# Case study: a nanobody against a bacterial ferritin/DPS domain-containing protein

Target sequence: MTDDIDIGVTNHSGEPGPEGEPGRYTLAEFVTLINEDLQNEWTHLQFYLYHASAVTGLHAEEYKEFLTEAAKGELNHVQQFLDCLYGFDFVQPCAGGHPLKTYTRIEDILIEAHTLERQVVANYAKRLEQLKSLDDKVAAAYLEVFYEDQLQDSFEDARHIQRILADVDHRQLRKLNMLDSRK

Starting nanobody (VHH): QVQLQESGGGLVQAGGSLRLSCAASERFSDILEMGWFRQAPGREREFLAQIIIVIGKAYYAESVKDRTTISRDNAKNTVYLEMNNLNADDTGIYFCAAYRIDDEYSYIEFAYWGQGTQVTVSS

Modelled complex:
Amino acid sequence: MTDDIDIGVTNHSGEPGPEGEPGRYTLAEFVTLINEDLQNEWTHLQFYLYHASAVTGLHAEEYKEFLTEAAKGELNHVQQFLDCLYGFDFVQPCAGGHPLKTYTRIEDILIEAHTLERQVVANYAKRLEQLKSLDDKVAAAYLEVFYEDQLQDSFEDARHIQRILADVDHRQLRKLNMLDSRK
Amino acid sequence: QVQLQESGGGLVQAGGSLRLSCAASERFSDILEMGWFRQAPGREREFLAQIIIVIGKAYYAESVKDRTTISRDNAKNTVYLEMNNLNADDTGIYFCAAYRIDDEYSYIEFAYWGQGTQVTVSS
Repeated sequence: MTDDIDIGVTNHSGEPGPEGEPGRYTLAEFVTLINEDLQNEWTHLQFYLYHASAVTGLHAEEYKEFLTEAAKGELNHVQQFLDCLYGFDFVQPCAGGHPLKTYTRIEDILIEAHTLERQVVANYAKRLEQLKSLDDKVAAAYLEVFYEDQLQDSFEDARHIQRILADVDHRQLRKLNMLDSRK
Repeated sequence: QVQLQESGGGLVQAGGSLRLSCAASERFSDILEMGWFRQAPGREREFLAQIIIVIGKAYYAESVKDRTTISRDNAKNTVYLEMNNLNADDTGIYFCAAYRIDDEYSYIEFAYWGQGTQVTVSS
């Protein structure tokens, strides 16, 4: 876990049973996992919005635009999770995220952002496996579509960040080459 | 740990096609994604294609997407790479790679690699 570890999984919900046992999760138990996922979506919104203001250095305005648009995307995800949770009537949806790790260099921000998006992809893949054991098959069919859409969005976000990271590395190499030629 | 075994390499004529297989030692329920890479002598390893196992969504390198297909067979724990219209630049060692659902993320992309299978395109 660790919890915080997360990683995809944290924490305070019951562990799922052995893979393949029918009806192992009740809907109420699974809704608790959805609420944990909402908390992570809040954290991602907060991460992108915070770092849109914190980023410094060469090209900071371009990166601010990217991080701001990413934050708007995460706001949409938060809304989708809230609507999902209020559709079930079981729990008080969480209203905020986890504390952030903070950075100022774009390289560090993008590496952490990529890590966060990949962890979400892995977590939502795990949710899709867990849904096979949900005892409410109507809810499982709905949640399967919900989590597939969320997973695909996060994976595409991770790919986009990867391409930006490659561009950042290329700009760093050009900067080093310019310094070498000025010797 | 995931062990990956590539097969299907060998000599292919220019203009021909290849179909590679990669069998995973773990069930696909434990694997997040699998991908294919290649490496020509003296060059860096090049990404070709990847697939998210649980949803079946595939992604391709821009340079090969019009002639390449990655697919999965969940019952066999195997992914396939098909590539058409081969030319001499497609010669190299083709590697299968995987990432497990429960692995901690690494910015290096994939945690497990096969030994590779040689593909040689004759002109």

The site is a helical surface that mixes nonpolar and charged side chains. From the nanobody's CDR1, L32 rests on target V121 and A122, and E33 forms a salt bridge with target R118. CDR2 gathers around target F155 and R159, while CDR3 reaches target H114, T115, R118, A125 and K126. Numbering is sequential along each chain and follows no antibody scheme.

All structures here are computed, and each effect on binding is a prediction from the modelled interface rather than a measurement. Every mutation is in the binder, and each candidate is compared with the parent, the best design so far.

## L32I and E109L

The candidate with L32I and E109L comes out far behind in the prediction. In the parent, L32 covers target V121 and A122, while CDR3's E109 has no stable partner. The candidate cannot be placed reliably on the target, so its contacts offer no explanation. Branching nearer the backbone at 32 or added hydrophobicity at 109 could be responsible. The parent stays.

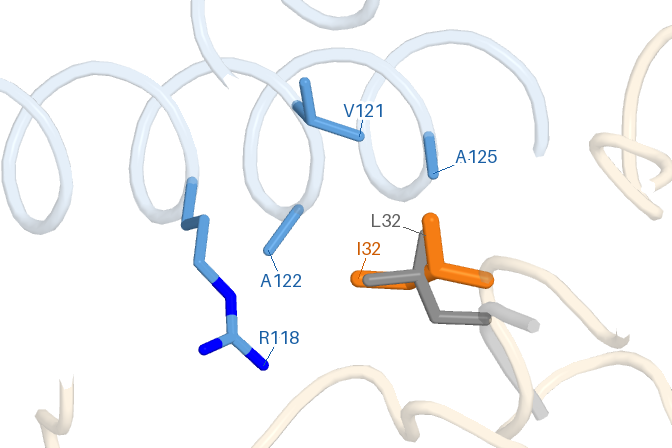
L32I beside target R118, V121, A122 and A125, with the old side chain gray, the new one orange and target residues blue. Only one of the repeated predictions is pictured each time, with dashes for its possible hydrogen bonds; the text goes by what most predictions agree on, which may be fewer bonds.

## A111Y

A111Y is about level with the parent by the score. Neither alanine nor tyrosine at this CDR3 position keeps contact with the target, so the added ring seems to have nothing to bind. The mutation is not kept.

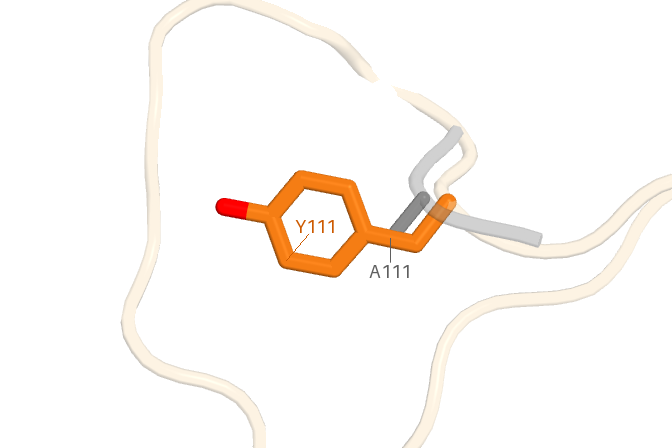
A111Y, with no target residue near enough to draw.

## E33D and E109G

Together, E33D and E109G come out ahead in the prediction. The shorter aspartate preserves the salt bridge to target R118 and adds contact with target F155. G109 just grazes target Q162, where glutamate had no lasting partner. A closer fit at 33 or greater backbone freedom at 109 may help, but their contributions cannot be separated. Both pass into the new parent.

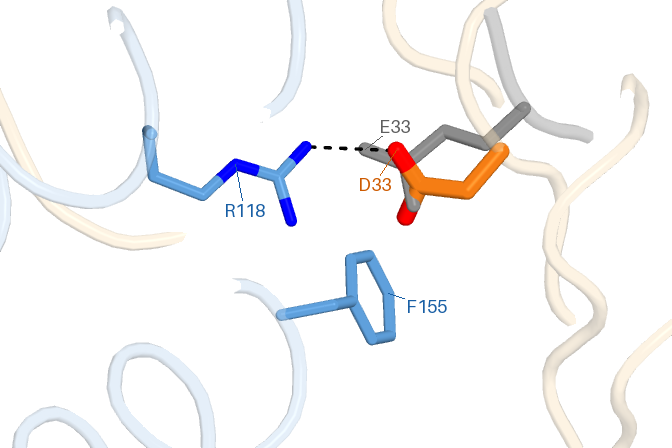
E33D with target R118 and F155.

## Q50F and Y105L

With Q50F and Y105L, the candidate is far inferior by the score. The parent's Q50, in CDR2, lies against target F155 and hydrogen-bonds to R159; its Y105, in CDR3, meets target H114 and R118. Both replacements lack hydrogen-bonding side chains, a possible reason why no dependable binding arrangement is predicted. Both are dropped.

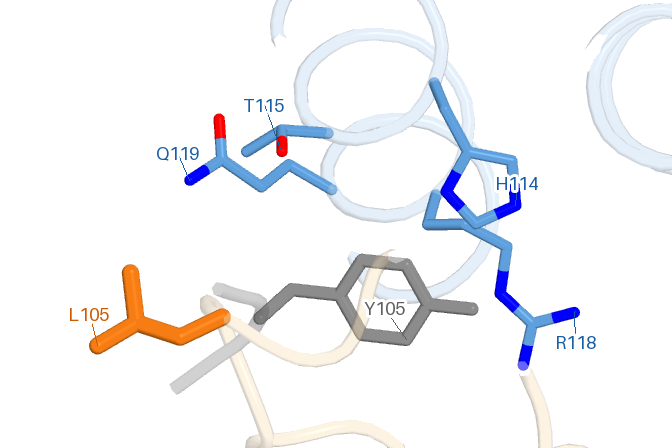
Y105L, laid onto the parent's pose, with target H114, T115, R118 and Q119.

## Y59A and D102N

The pairing of Y59A and D102N falls well behind in the prediction. Y59 spans target F155, E156 and R159 and hydrogen-bonds to E156; alanine no longer reaches that glutamate. In CDR3, neutral N102 loses the aspartate's salt bridge to target K126. The binder shifts, and although its K57 pairs with target E156, that apparently does not compensate. The parent is retained.

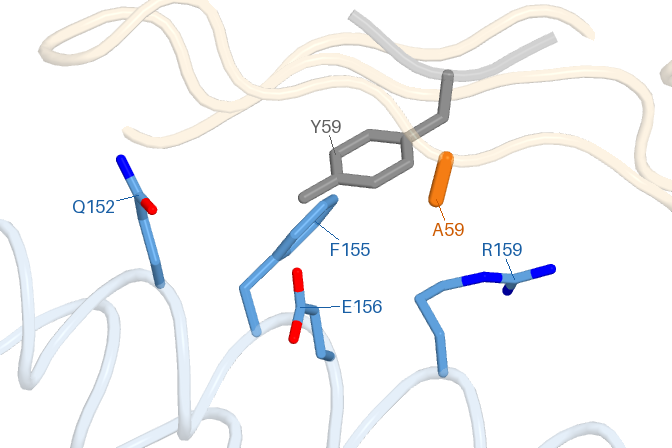
Y59A with target Q152, F155, E156 and R159.

## I108M

I108M is superior by the score. Isoleucine at this CDR3 position touches target H114 and Q162. Methionine instead lies on target A166, and its backbone hydrogen-bonds to target D169. The whole binder moves: framework E44 gains a hydrogen bond to target H170 and L32 reaches target R118, while CDR2 gives up contacts with target L128, E148 and L151. The flexible, unbranched side chain may allow this new seating. This candidate becomes the parent.

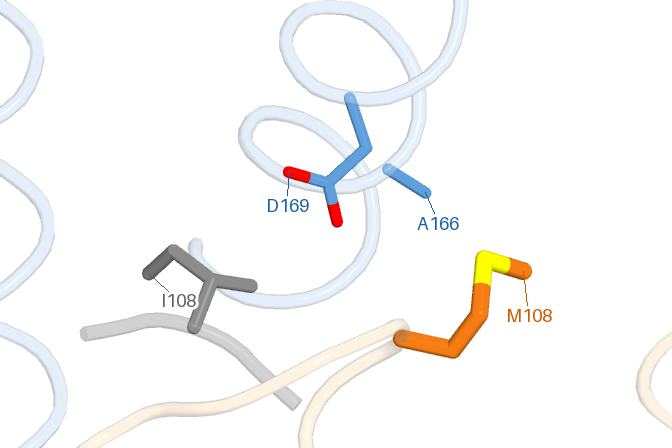
I108M with target A166 and D169, the old binder laid onto the new pose.

## S106T

By the score, S106T is inferior. Neither side chain at this CDR3 position holds a target contact, but binder Y99 loses its contact with target H114. Any effect is presumably indirect, through the loop's shape. The parent is unchanged.

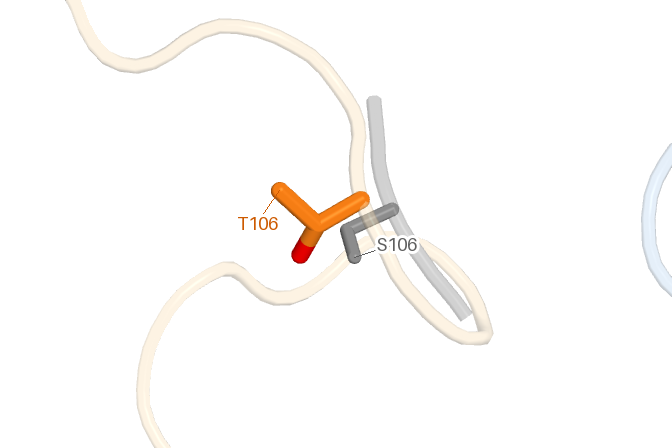
S106T, with no target residue within drawing range.

## Y99F and Y105F

Y99F and Y105F put the candidate far behind in the prediction. Each removes a hydroxyl from CDR3. Y99 lies against target H114 and R118, whereas F99 only brushes R118. Y105 now contacts target I111, H114 and L165 and hydrogen-bonds to D169; F105 cannot make that bond and settles on H114 and T115. The binder shifts, parting E44 from target H170. At least one hydroxyl seems to matter, and both tyrosines stay.

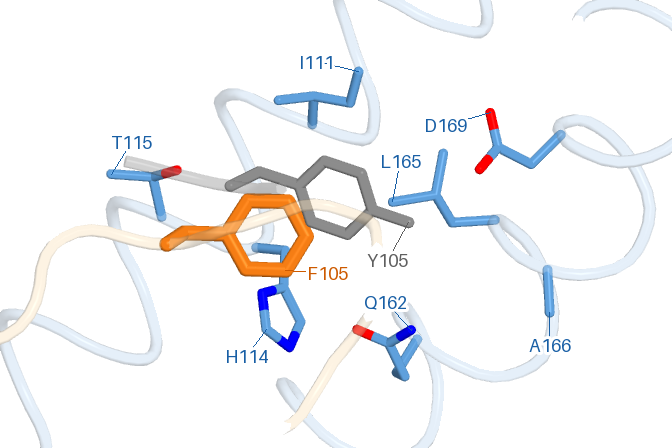
Y105F with target I111, H114, T115, Q162, L165, A166 and D169.

## S106T and Y107L

Combining S106T with Y107L gives a much inferior candidate by the score. In CDR3, Y107 only skims target D169. L107 contacts target A166 and D169 and makes a backbone hydrogen bond to Q162, which T106 also touches lightly. The accompanying shift, however, costs L32 its contacts with target R118 and A122, and E44 its bond to target H170. These losses may outweigh the local gains. Neither mutation is adopted.

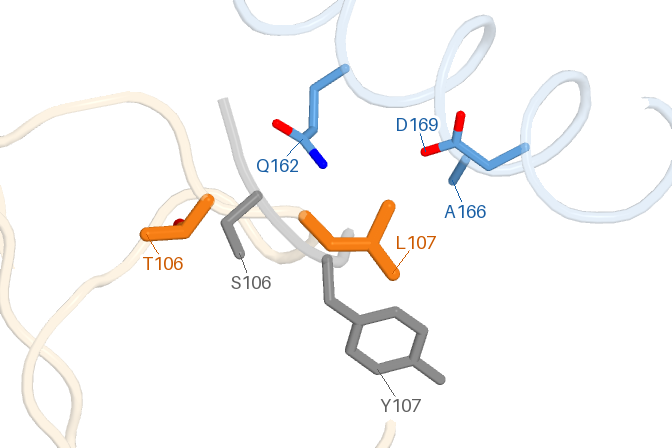
Y107L and S106T with target Q162, A166 and D169.

## Y107L and M108D

The prediction places Y107L with M108D far behind the parent. L107 moves to target I111, while D108 loses methionine's contacts with target A166 and D169 and scarcely reaches Q162. A carboxylate is plausibly a poor match for a small nonpolar patch beside an aspartate. The binder again slides off target H170, and the parent stands.

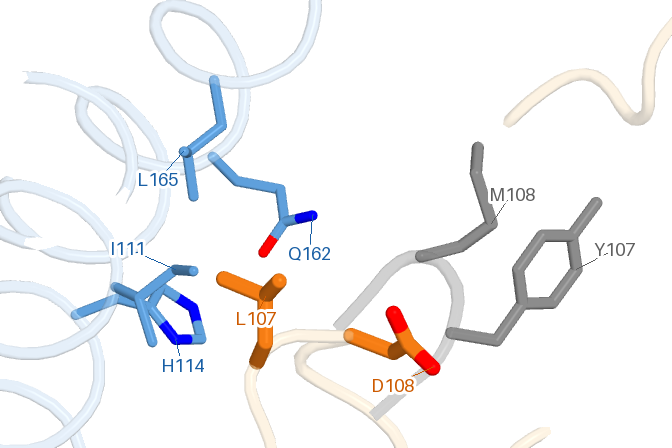
Y107L and M108D with target I111, H114, Q162 and L165, the old binder laid onto the new pose.

## Y107L and A111N

Y107L with A111N comes out behind in the prediction. The tyrosine's light touch on target D169 disappears, and neither new residue finds a steady partner. As the binder shifts, L32 leaves target V121 and E44 leaves target H170, which may explain the decline. The pair is set aside.

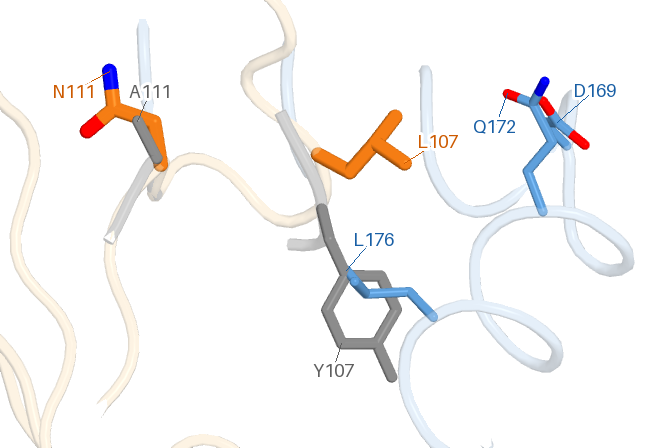
Y107L and A111N with target D169, Q172 and L176.

## Y107L

Alone, Y107L is inferior by the score. Leucine nestles among target I111, H114, L165, L173 and L176, a far richer contact than tyrosine's. Yet the binder moves, and L32, E44 and Q50 lose their packing against target R118, H170 and R159, respectively. Every L107 candidate shifts, suggesting that tyrosine helps maintain the overall arrangement. Y107 remains.

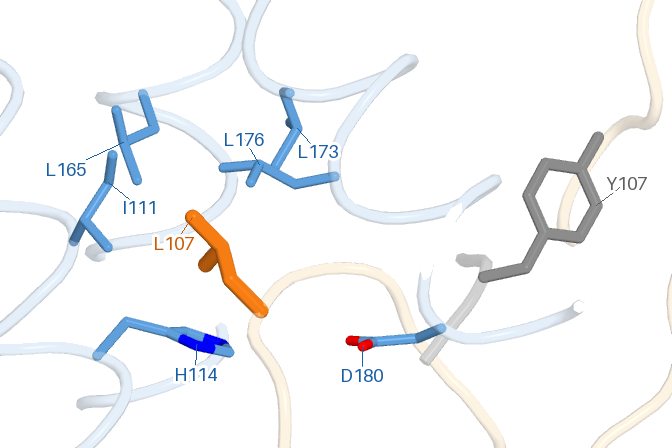
Y107L with target I111, H114, L165, L173, L176 and D180, the old binder laid onto the new pose.

## S106T and A111N

S106T with A111N comes out ahead in the prediction. Neither position has a steady target contact before or after. Nearby, G109 gains a backbone hydrogen bond to target H114 and F110 meets target Q162, while V54 leaves target A125 and Y105 leaves H114. Since S106T alone falls behind, N111 appears to matter in this combination, perhaps by adjusting CDR3's shape, though it is not tested alone. Both mutations enter the parent.

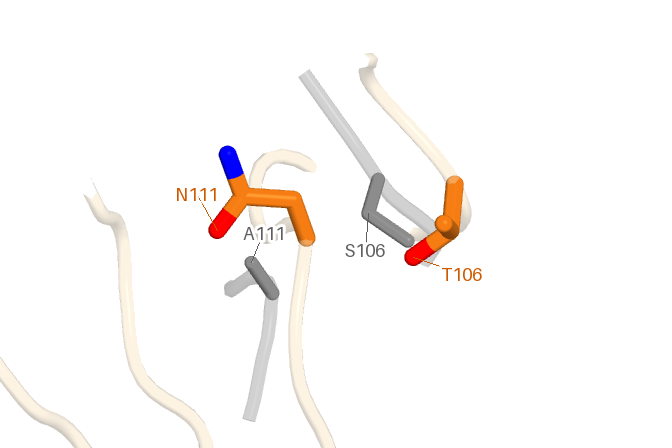
S106T and A111N, with no target residue close enough to show.

## Y99A

Y99A is far inferior by the score. The tyrosine ring covers target H114 and R118, whereas alanine hardly reaches R118. The binder shifts, losing the contacts of L32 with target R118 and E44 with target H170. This single change suggests that the large side chain braces the wider interface. Y99 is kept.

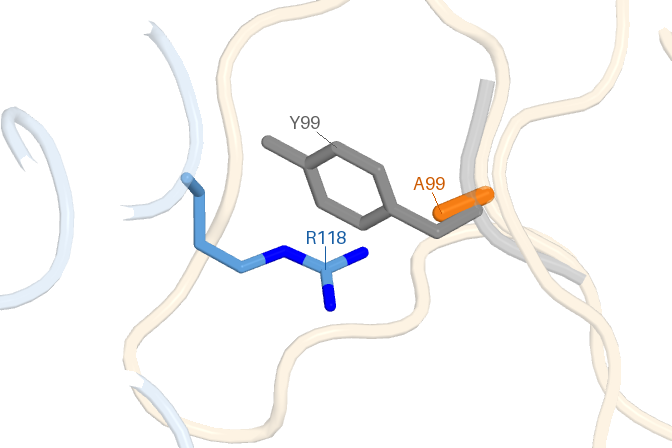
Y99A with target R118, the old binder laid onto the new pose.

## D30K and M108D

D30K with M108D leaves the candidate far behind in the prediction. Position 30, in CDR1, has no stable target contact with either charge. M108 contacts target A166 and H170 and bonds through its backbone to D169; D108 instead makes a backbone bond to Q162. The binder moves, and E44 loses target H170 and its salt bridge with target R174. Aspartate at 108 is the likelier cause, although it is never isolated. The parent holds.

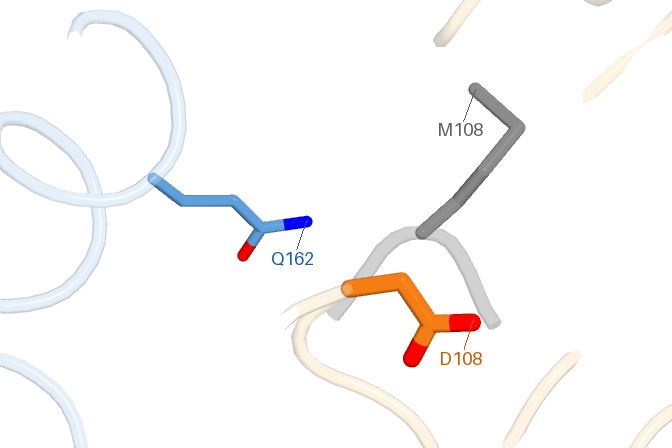
M108D with target Q162, the old binder laid onto the new pose.

## The best design and what the target favors

The best design carries E33D, S106T, I108M, E109G and A111N. It is far superior to the start by the score, and its interface is predicted with confidence.

Its sequence: QVQLQESGGGLVQAGGSLRLSCAASERFSDILDMGWFRQAPGREREFLAQIIIVIGKAYYAESVKDRTTISRDNAKNTVYLEMNNLNADDTGIYFCAAYRIDDEYTYMGFNYWGQGTQVTVSS

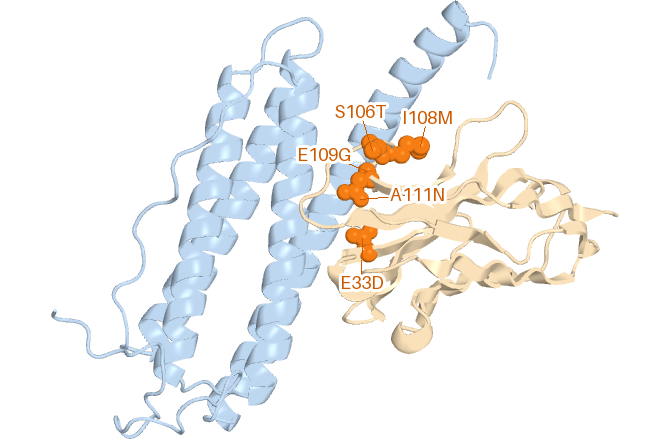
The final complex, with the target pale blue, the binder pale orange and side chains that differ from the start as orange spheres.

The predictions favor a binder that surrounds target R118 with an acid at 33, leucine at 32 and tyrosine at 99. Target F155 and R159 suit a CDR2 combining nonpolar surface with hydrogen bonding, supplied by Q50, I52 and Y59. Toward target L165, A166 and D169, the favored residues are Y105, with its ring and hydroxyl, and a flexible, nonpolar M108. Glycine at 109 offers its backbone to target H114 and R118, while framework E44 engages target H170 and R174. Away from direct contact, T106 is favored when accompanied by N111.

The predictions argue against shrinking Y99, removing the hydroxyls of Y99 and Y105 together, placing leucine at 107 and, less certainly, putting an acid at 108. They also discourage extra local packing that pulls the binder away from its contacts elsewhere.